# Design review: a nanobody against HPr

The surface this nanobody covers on the bacterial phosphocarrier protein HPr is mostly helical, bordered by loop residues and part of a strand. It mixes leucines and alanines with polar and charged side chains, and the 125-residue binder meets it with all three of its CDR loops. All structures and binding effects here come from computation, and none is measured in a laboratory.

Target sequence: MDGSTITAEIGIVNRRGLHARAAAKLVTLAEQFTANVEVAKDGQSVSARSIMGLMMLGAGIGSTVTLSAEGFDAREALDAITALIEAGFHETD

Starting nanobody: QVQLVESGGGSVQAGGSLRLSCAASGRTDSILLMAWFRQAPGKERENVAVIYVNYDVTYYAESVKGRFTISRDNAKNTVYLQMNSLKPEDTAVYYCAARLPRKSYNSPPGKYAYWGQGTQVTVSS

This is the structural model for those sequences.
């Protein structure tokens, strides 16, 4: 019954952190999956599909977020989203 | 093991177009994303375009957005970079790269583990 929720802790590495453009990239990628993915920081948890929610976390460079995913394709969603975050949201600055 | 082979480079006048190809072989079903990088003389290598191969989600450097398009042919395990409206500053060696998913979320961050040999693109004014 557990639903097999999986989690990962990922560090923010891009200079501007989880700002509007980065949040949009995360949402675009998260929308490819059926899984419910949430991003948590400092006791607050928001949907990976909410640009406003993601920005409100205030996750700047050097901070850590926790991803959690539940659903048929939860592993695939985490694989893709962790890769995006580890790549600094593909930002060069 | 994954092997990447680029092709399609060459010389072109400013405003012209080129299409680069990156053929992947070996254990390609585990590739999470593929990317194009470029390195101009005297500059650091930079990411130009990325595709998450099973999801057709793409990302571009600002300097090429609107001019370059990354795409994939699943049947041929080939990724393309269509480069339009080329400028002299696009002159560089272009590299294809591939990244696999992390083995576990306790492991170090993943990297682009596989790289092609590079193909030269020269844009003259």
């Amino acid at each position: 019954m557990d639903g097999s929720t999986i989690t990962a802790e990922i560090g923010i590495v891009n200079r501007r952190g989880l700002h509007a453009r980065a949040a949009a990239k995360l949402v675009t990628l998260a929308e490819q999956f059926t899984a419910n993915v949430e991003v948590a920081k400092d006791g607050q948890s928001v949907s990976a599909r909410s640009i406003m929610g993601l920005m409100m976390l205030g996750a700047g460079i050097g901070s850590t977020v926790t991803l959690s995913a539940e659903g048929f394709d939860a592993r695939e969603a985490l694989d893709a989203i962790t890769a995006l975050i580890e790549a600094g949201f593909h930002e060069t600055d | 093991q994954v092997q990447l082979v680029e092709s399609g480079g060459g010389s072109v006048q400013a405003g012209g177009s080129l299409r680069l190809s990156c053929a992947a072989s070996g254990r390609t079903d585990s590739i999470l994303l593929m990317a194009w990088f470029r390195q101009a003389p005297g500059k650091e290598r930079e990411n130009v375009a990325v595709i998450y191969v099973n999801y057709d989600v793409t990302y571009y450097a600002e300097s090429v957005k609107g001019r370059f398009t990354i795409s994939r042919d699943n049947a041929k395990n080939t990724v393309y970079l269509q480069m339009n409206s080329l400028k002299p500053e696009d002159t560089a060696v272009y590299y294809c790269a591939a990244r696999l998913p992390r083995k576990s979320y306790n492991s170090p961050p993943g990297k682009y583990a596989y790289w092609g040999q590079g193909t030269q693109v020269t844009v003259s004014s």

Numbering is sequential along each chain, with no antibody scheme. Each variant makes one change to the incumbent, the best binder design so far.

## Y59R

Binder Y59, in CDR2, rests against target K25, L84 and H90 and hydrogen-bonds to the K25 backbone. With arginine here, predicted binding is far looser than the incumbent's, so tyrosine stays. The variant has no reliable placement on HPr. A flexible, charged chain probably cannot replace a ring that both packs and donates a hydrogen bond.

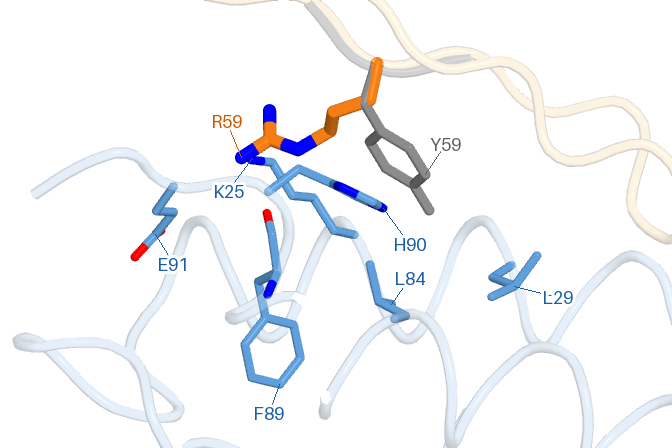
Y59R laid onto the incumbent's pose, with the old side chain gray, the new one orange and target residues, including K25, L84 and H90, blue. In every panel, a dashed line is a polar contact in that particular model; the discussion ignores those that don't recur across predictions.

## L32E

In CDR1, binder L32 lies against D79 and A80 on a target helix. The L32E variant is predicted to bind far worse and is dropped. No trustworthy complex emerges, plausibly because glutamate removes a nonpolar contact and brings negative charge close to target D79.

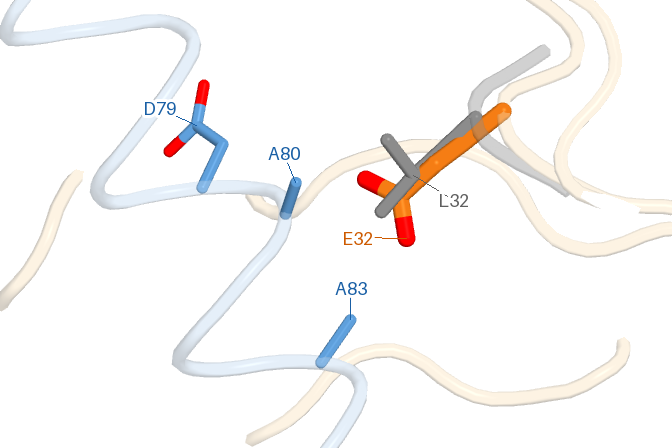
L32E beside target D79, A80 and A83.

## R102L

Binder R102, in CDR3, leans on target E86 and forms a salt bridge with it. With leucine in its place, binding is expected to decrease, and the incumbent stands. Leucine only grazes target D79 and T82, while binder Y105 loses its contact with target A8 and its hydrogen bond to the D79 backbone. The arginine may both pair with the acid and steady the loop.

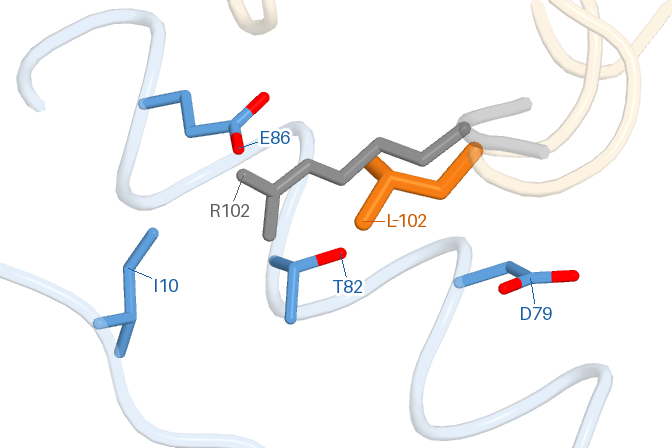
R102L with target I10, D79, T82 and E86.

## Y55W

Binder Y55, in CDR2, sits on target Q32 and F33, where a helix gives way to a loop. In the Y55W variant, the modelled interaction is stronger, making it the new incumbent. Tryptophan touches the same residues, so the contacts alone do not explain the gain.

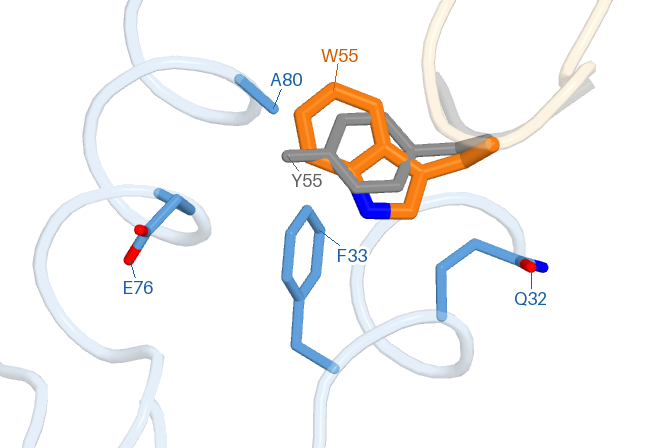
Y55W with target Q32, F33, E76 and A80.

## V57L

Binder V57, also in CDR2, meets the target's helical L29 and Q32. V57L pushes predicted binding downward and is not kept. Leucine additionally reaches target T28, but binder Y59 loses its hydrogen bond to target K25 and its packing on L84, and binder Y52 trades target A80 for H90. The longer side chain seems to gain its contact by unsettling its neighbours.

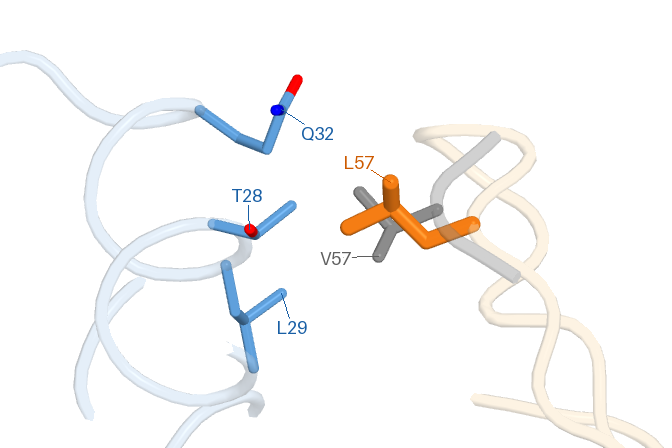
V57L beside target T28, L29 and Q32.

## P101N

Binder P101, in CDR3, rests on target D79. Changing it to asparagine sharply lowers computed affinity, so proline remains. The nanobody docks differently, with the asparagine just brushing target Q32. Proline restricts the backbone and may hold CDR3 in the shape this surface needs.

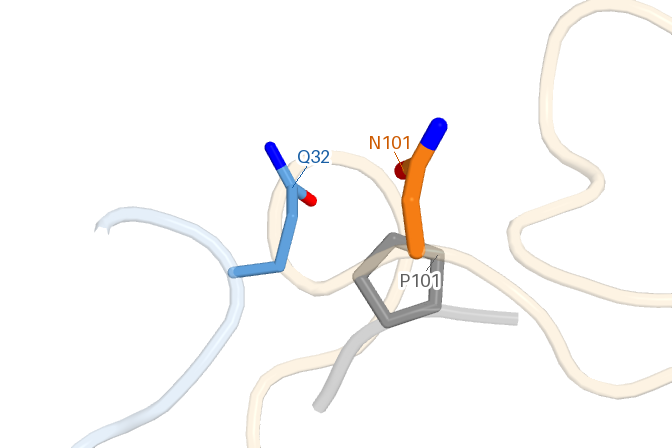
P101N near target Q32, with the incumbent laid onto the variant's pose.

## Y105F

Binder Y105, in CDR3, lies among target A8, R75, L78 and T82 and hydrogen-bonds to both the backbone and side chain of D79. With phenylalanine, predicted binding is on par with the incumbent's, and tyrosine is retained.

The ring keeps its packing partners and touches target D79 without those hydrogen bonds. The backbone of binder R102 gains a bond to D79, while binder L32 and P101 lose contact with target A80 and D79, respectively. Either the ring matters more than its hydroxyl, or the new bond compensates.

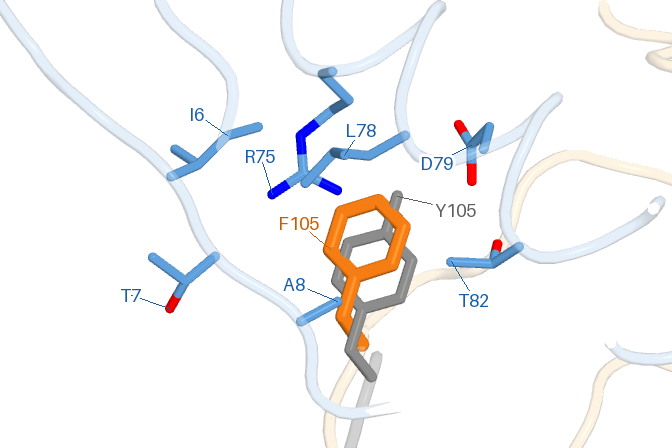
Y105F among target A8, R75, L78, D79 and T82.

## Y59P

Binder Y59 still spans target K25, L84 and H90, bonded to the K25 backbone. The Y59P variant is computed to bind far worse and is set aside. Its position on HPr is too uncertain to assign contacts. Proline removes the aromatic ring and hydroxyl, as arginine does, and may also distort the backbone.

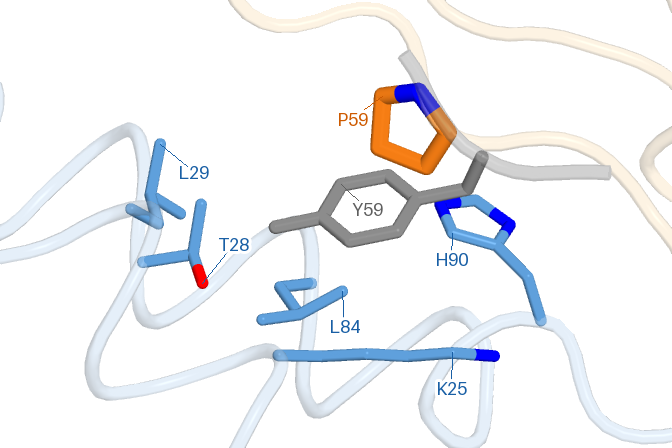
Y59P with target K25, T28, L29, L84 and H90.

## G110V

Binder G110, in CDR3, hydrogen-bonds through its backbone to target E86. Once valine replaces it, binding is expected to increase, and the change joins Y55W in the incumbent. Valine makes only glancing contact with E86 and the hydrogen bond is gone, so the contacts do not account for the improvement. One possibility is that replacing glycine stiffens the loop usefully.

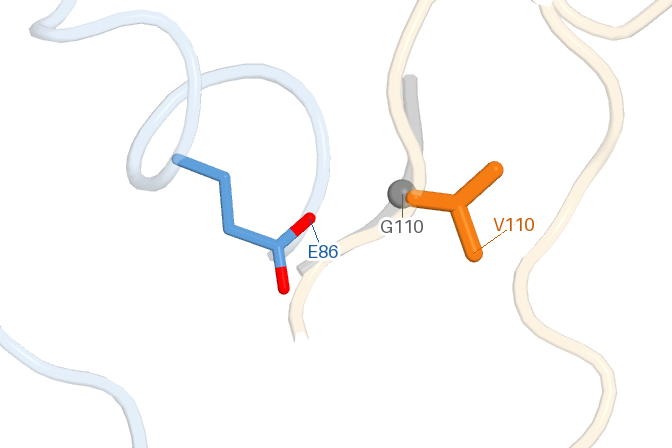
G110V next to target E86.

## V57T

Threonine is similar in size to binder V57, which touches target L29 and Q32. In the V57T variant, the predicted association is weaker, so valine stays. Threonine keeps target L29 but loses Q32, while binder W55 picks up target E76. Together with V57L, this suggests a site suited to something both compact and nonpolar.

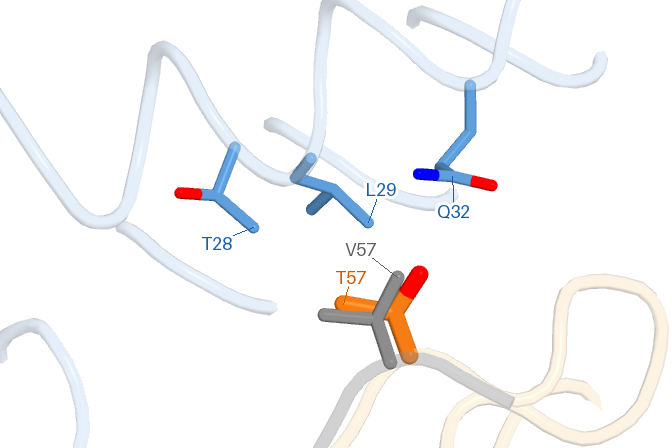
V57T beside target T28, L29 and Q32.

## L32P

Binder L32 links CDR1 to target D79 and A80. L32P drives modelled binding steeply downward and is discarded. No dependable docking results. Proline may fall short of the target helix or bend CDR1 away from it.

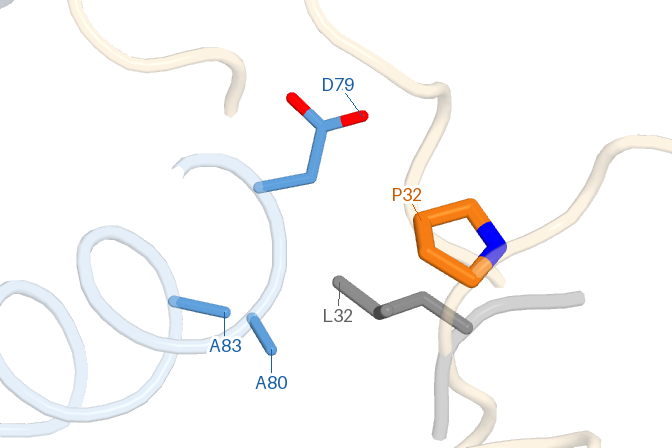
L32P beside target D79, A80 and A83.

## L32D

The same binder leucine, against target D79 and A80, becomes aspartate. This greatly lowers predicted affinity, leaving the incumbent in place. The bound arrangement is again unresolved. As with glutamate, the likely trouble is lost nonpolar packing and an acid facing target D79.

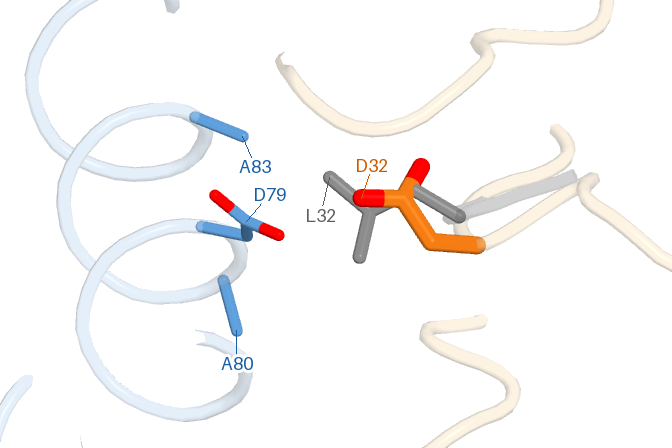
L32D laid onto the incumbent's pose, near target D79, A80 and A83.

## R99Y

Binder R99, in CDR3, touches target A83 and forms a salt bridge with E86. With tyrosine, the binder is predicted to hold tighter than the incumbent, and the change is carried forward.

Tyrosine keeps the A83 contact and gives up the salt bridge. Binder K111 now hydrogen-bonds to the target's E86 backbone, and framework residue E46 reaches target T92. Binder Y105 gains target I10 but loses its bond to the D79 backbone. A ring may cover the small alanine well, though the gain could also come from these wider adjustments.

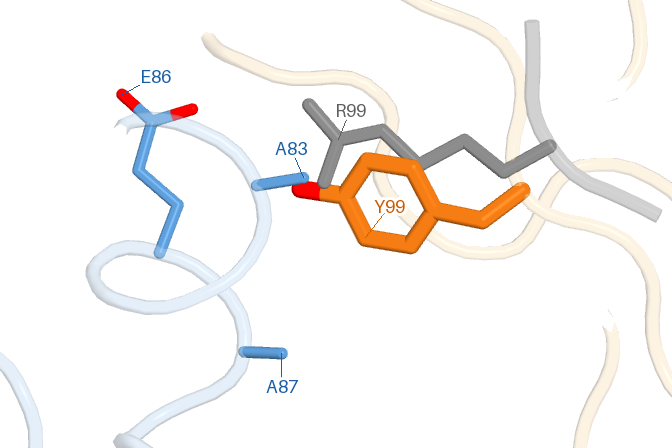
R99Y with target A83, E86 and A87.

## L32F

In this incumbent, binder L32 touches only target A80. The L32F variant is predicted to bind worse, so leucine remains. Phenylalanine contacts target D79, A80 and A83, and binder W55 also reaches A80. The added contacts do not explain the loss, but the ring may be too bulky to sit comfortably against the helix.

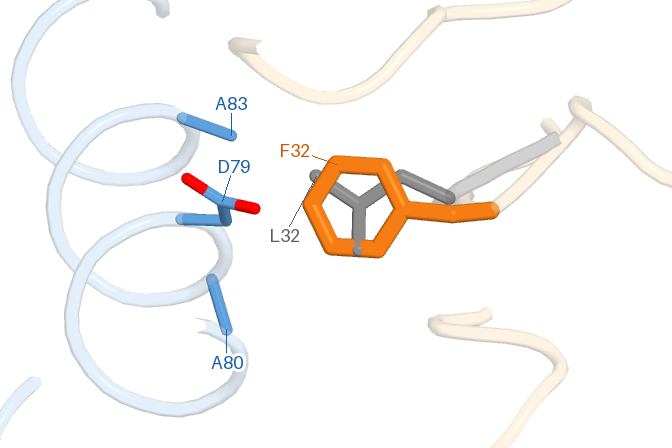
L32F beside target D79, A80 and A83.

## W55Y

Binder W55 covers target Q32 and F33. With the original tyrosine restored, binding is expected to stay level, and the incumbent keeps tryptophan. Both rings have the same partners. Tryptophan's earlier advantage may depend on the rest of the binder, which now includes G110V and R99Y.

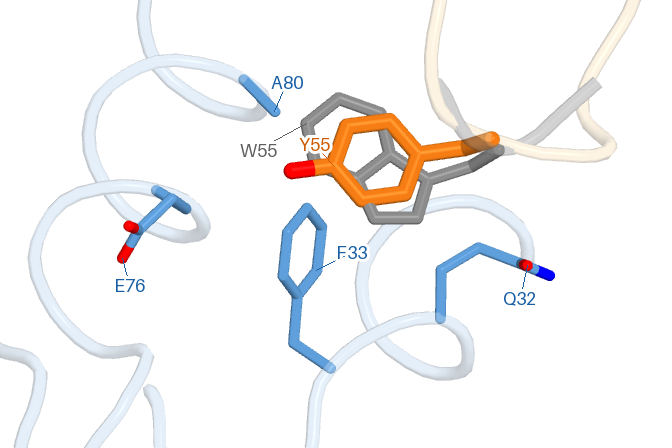
W55Y with target Q32, F33, E76 and A80.

## Y59R revisited

Binder Y59 retains its packing on target K25, L84 and H90 and its bond to the K25 backbone. In this Y59R variant, the computed interaction is far weaker, and the incumbent stands. The nanobody adopts another pose, with arginine lying against target D79 in a salt bridge. That pairing apparently cannot make up for losing the tyrosine's hold.

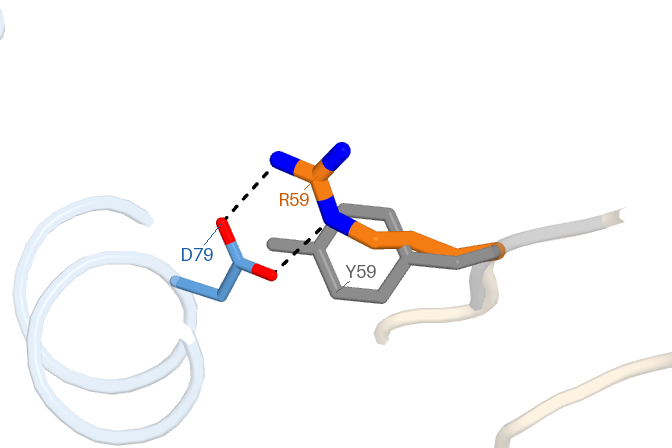
Y59R near target D79, with the incumbent laid onto the variant's pose.

## The resulting design

The best design carries Y55W, G110V and R99Y. It is predicted to bind far better than the starting nanobody, and its interface is modelled with confidence.

Final sequence: QVQLVESGGGSVQAGGSLRLSCAASGRTDSILLMAWFRQAPGKERENVAVIYVNWDVTYYAESVKGRFTISRDNAKNTVYLQMNSLKPEDTAVYYCAAYLPRKSYNSPPVKYAYWGQGTQVTVSS

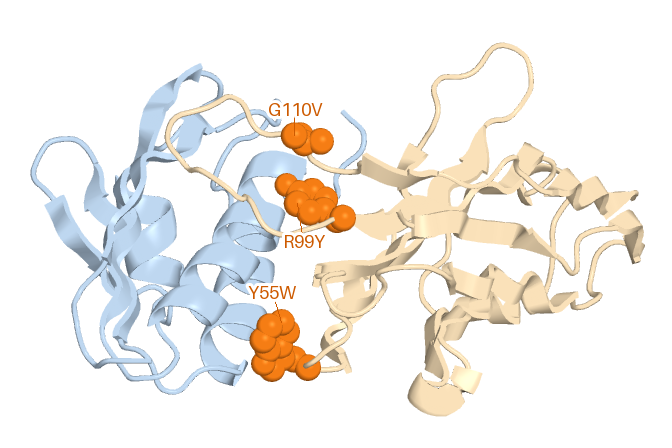
The whole final complex, with HPr pale blue, the nanobody pale orange and the side chains from Y55W, G110V and R99Y as orange spheres.

## What HPr wants from a binder

The predictions favor aromatic side chains spread across this helical face. Binder Y59 appears to anchor CDR2 at target K25, L84 and H90, alongside binder Y52, which is never varied. Binder position 99 does better with tyrosine than arginine over target A83. Position 105 accepts tyrosine or phenylalanine near target A8, L78 and T82. Position 55 takes tryptophan over target Q32 and F33, with tyrosine about as good in the final design.

Between the rings, the predictions favor aliphatic residues of the existing size: leucine at binder position 32 against target A80, and valine at 57 against target L29 and Q32. In CDR3 they favor proline at 101, arginine at 102 to pair with target E86, and valine over glycine at 110.

The binder changes to avoid are acids, proline or phenylalanine at 32, leucine or threonine at 57, arginine or proline at 59, asparagine at 101 and leucine at 102. Extra contacts alone are a poor guide, since V57L and L32F each touch more of HPr yet lower predicted binding.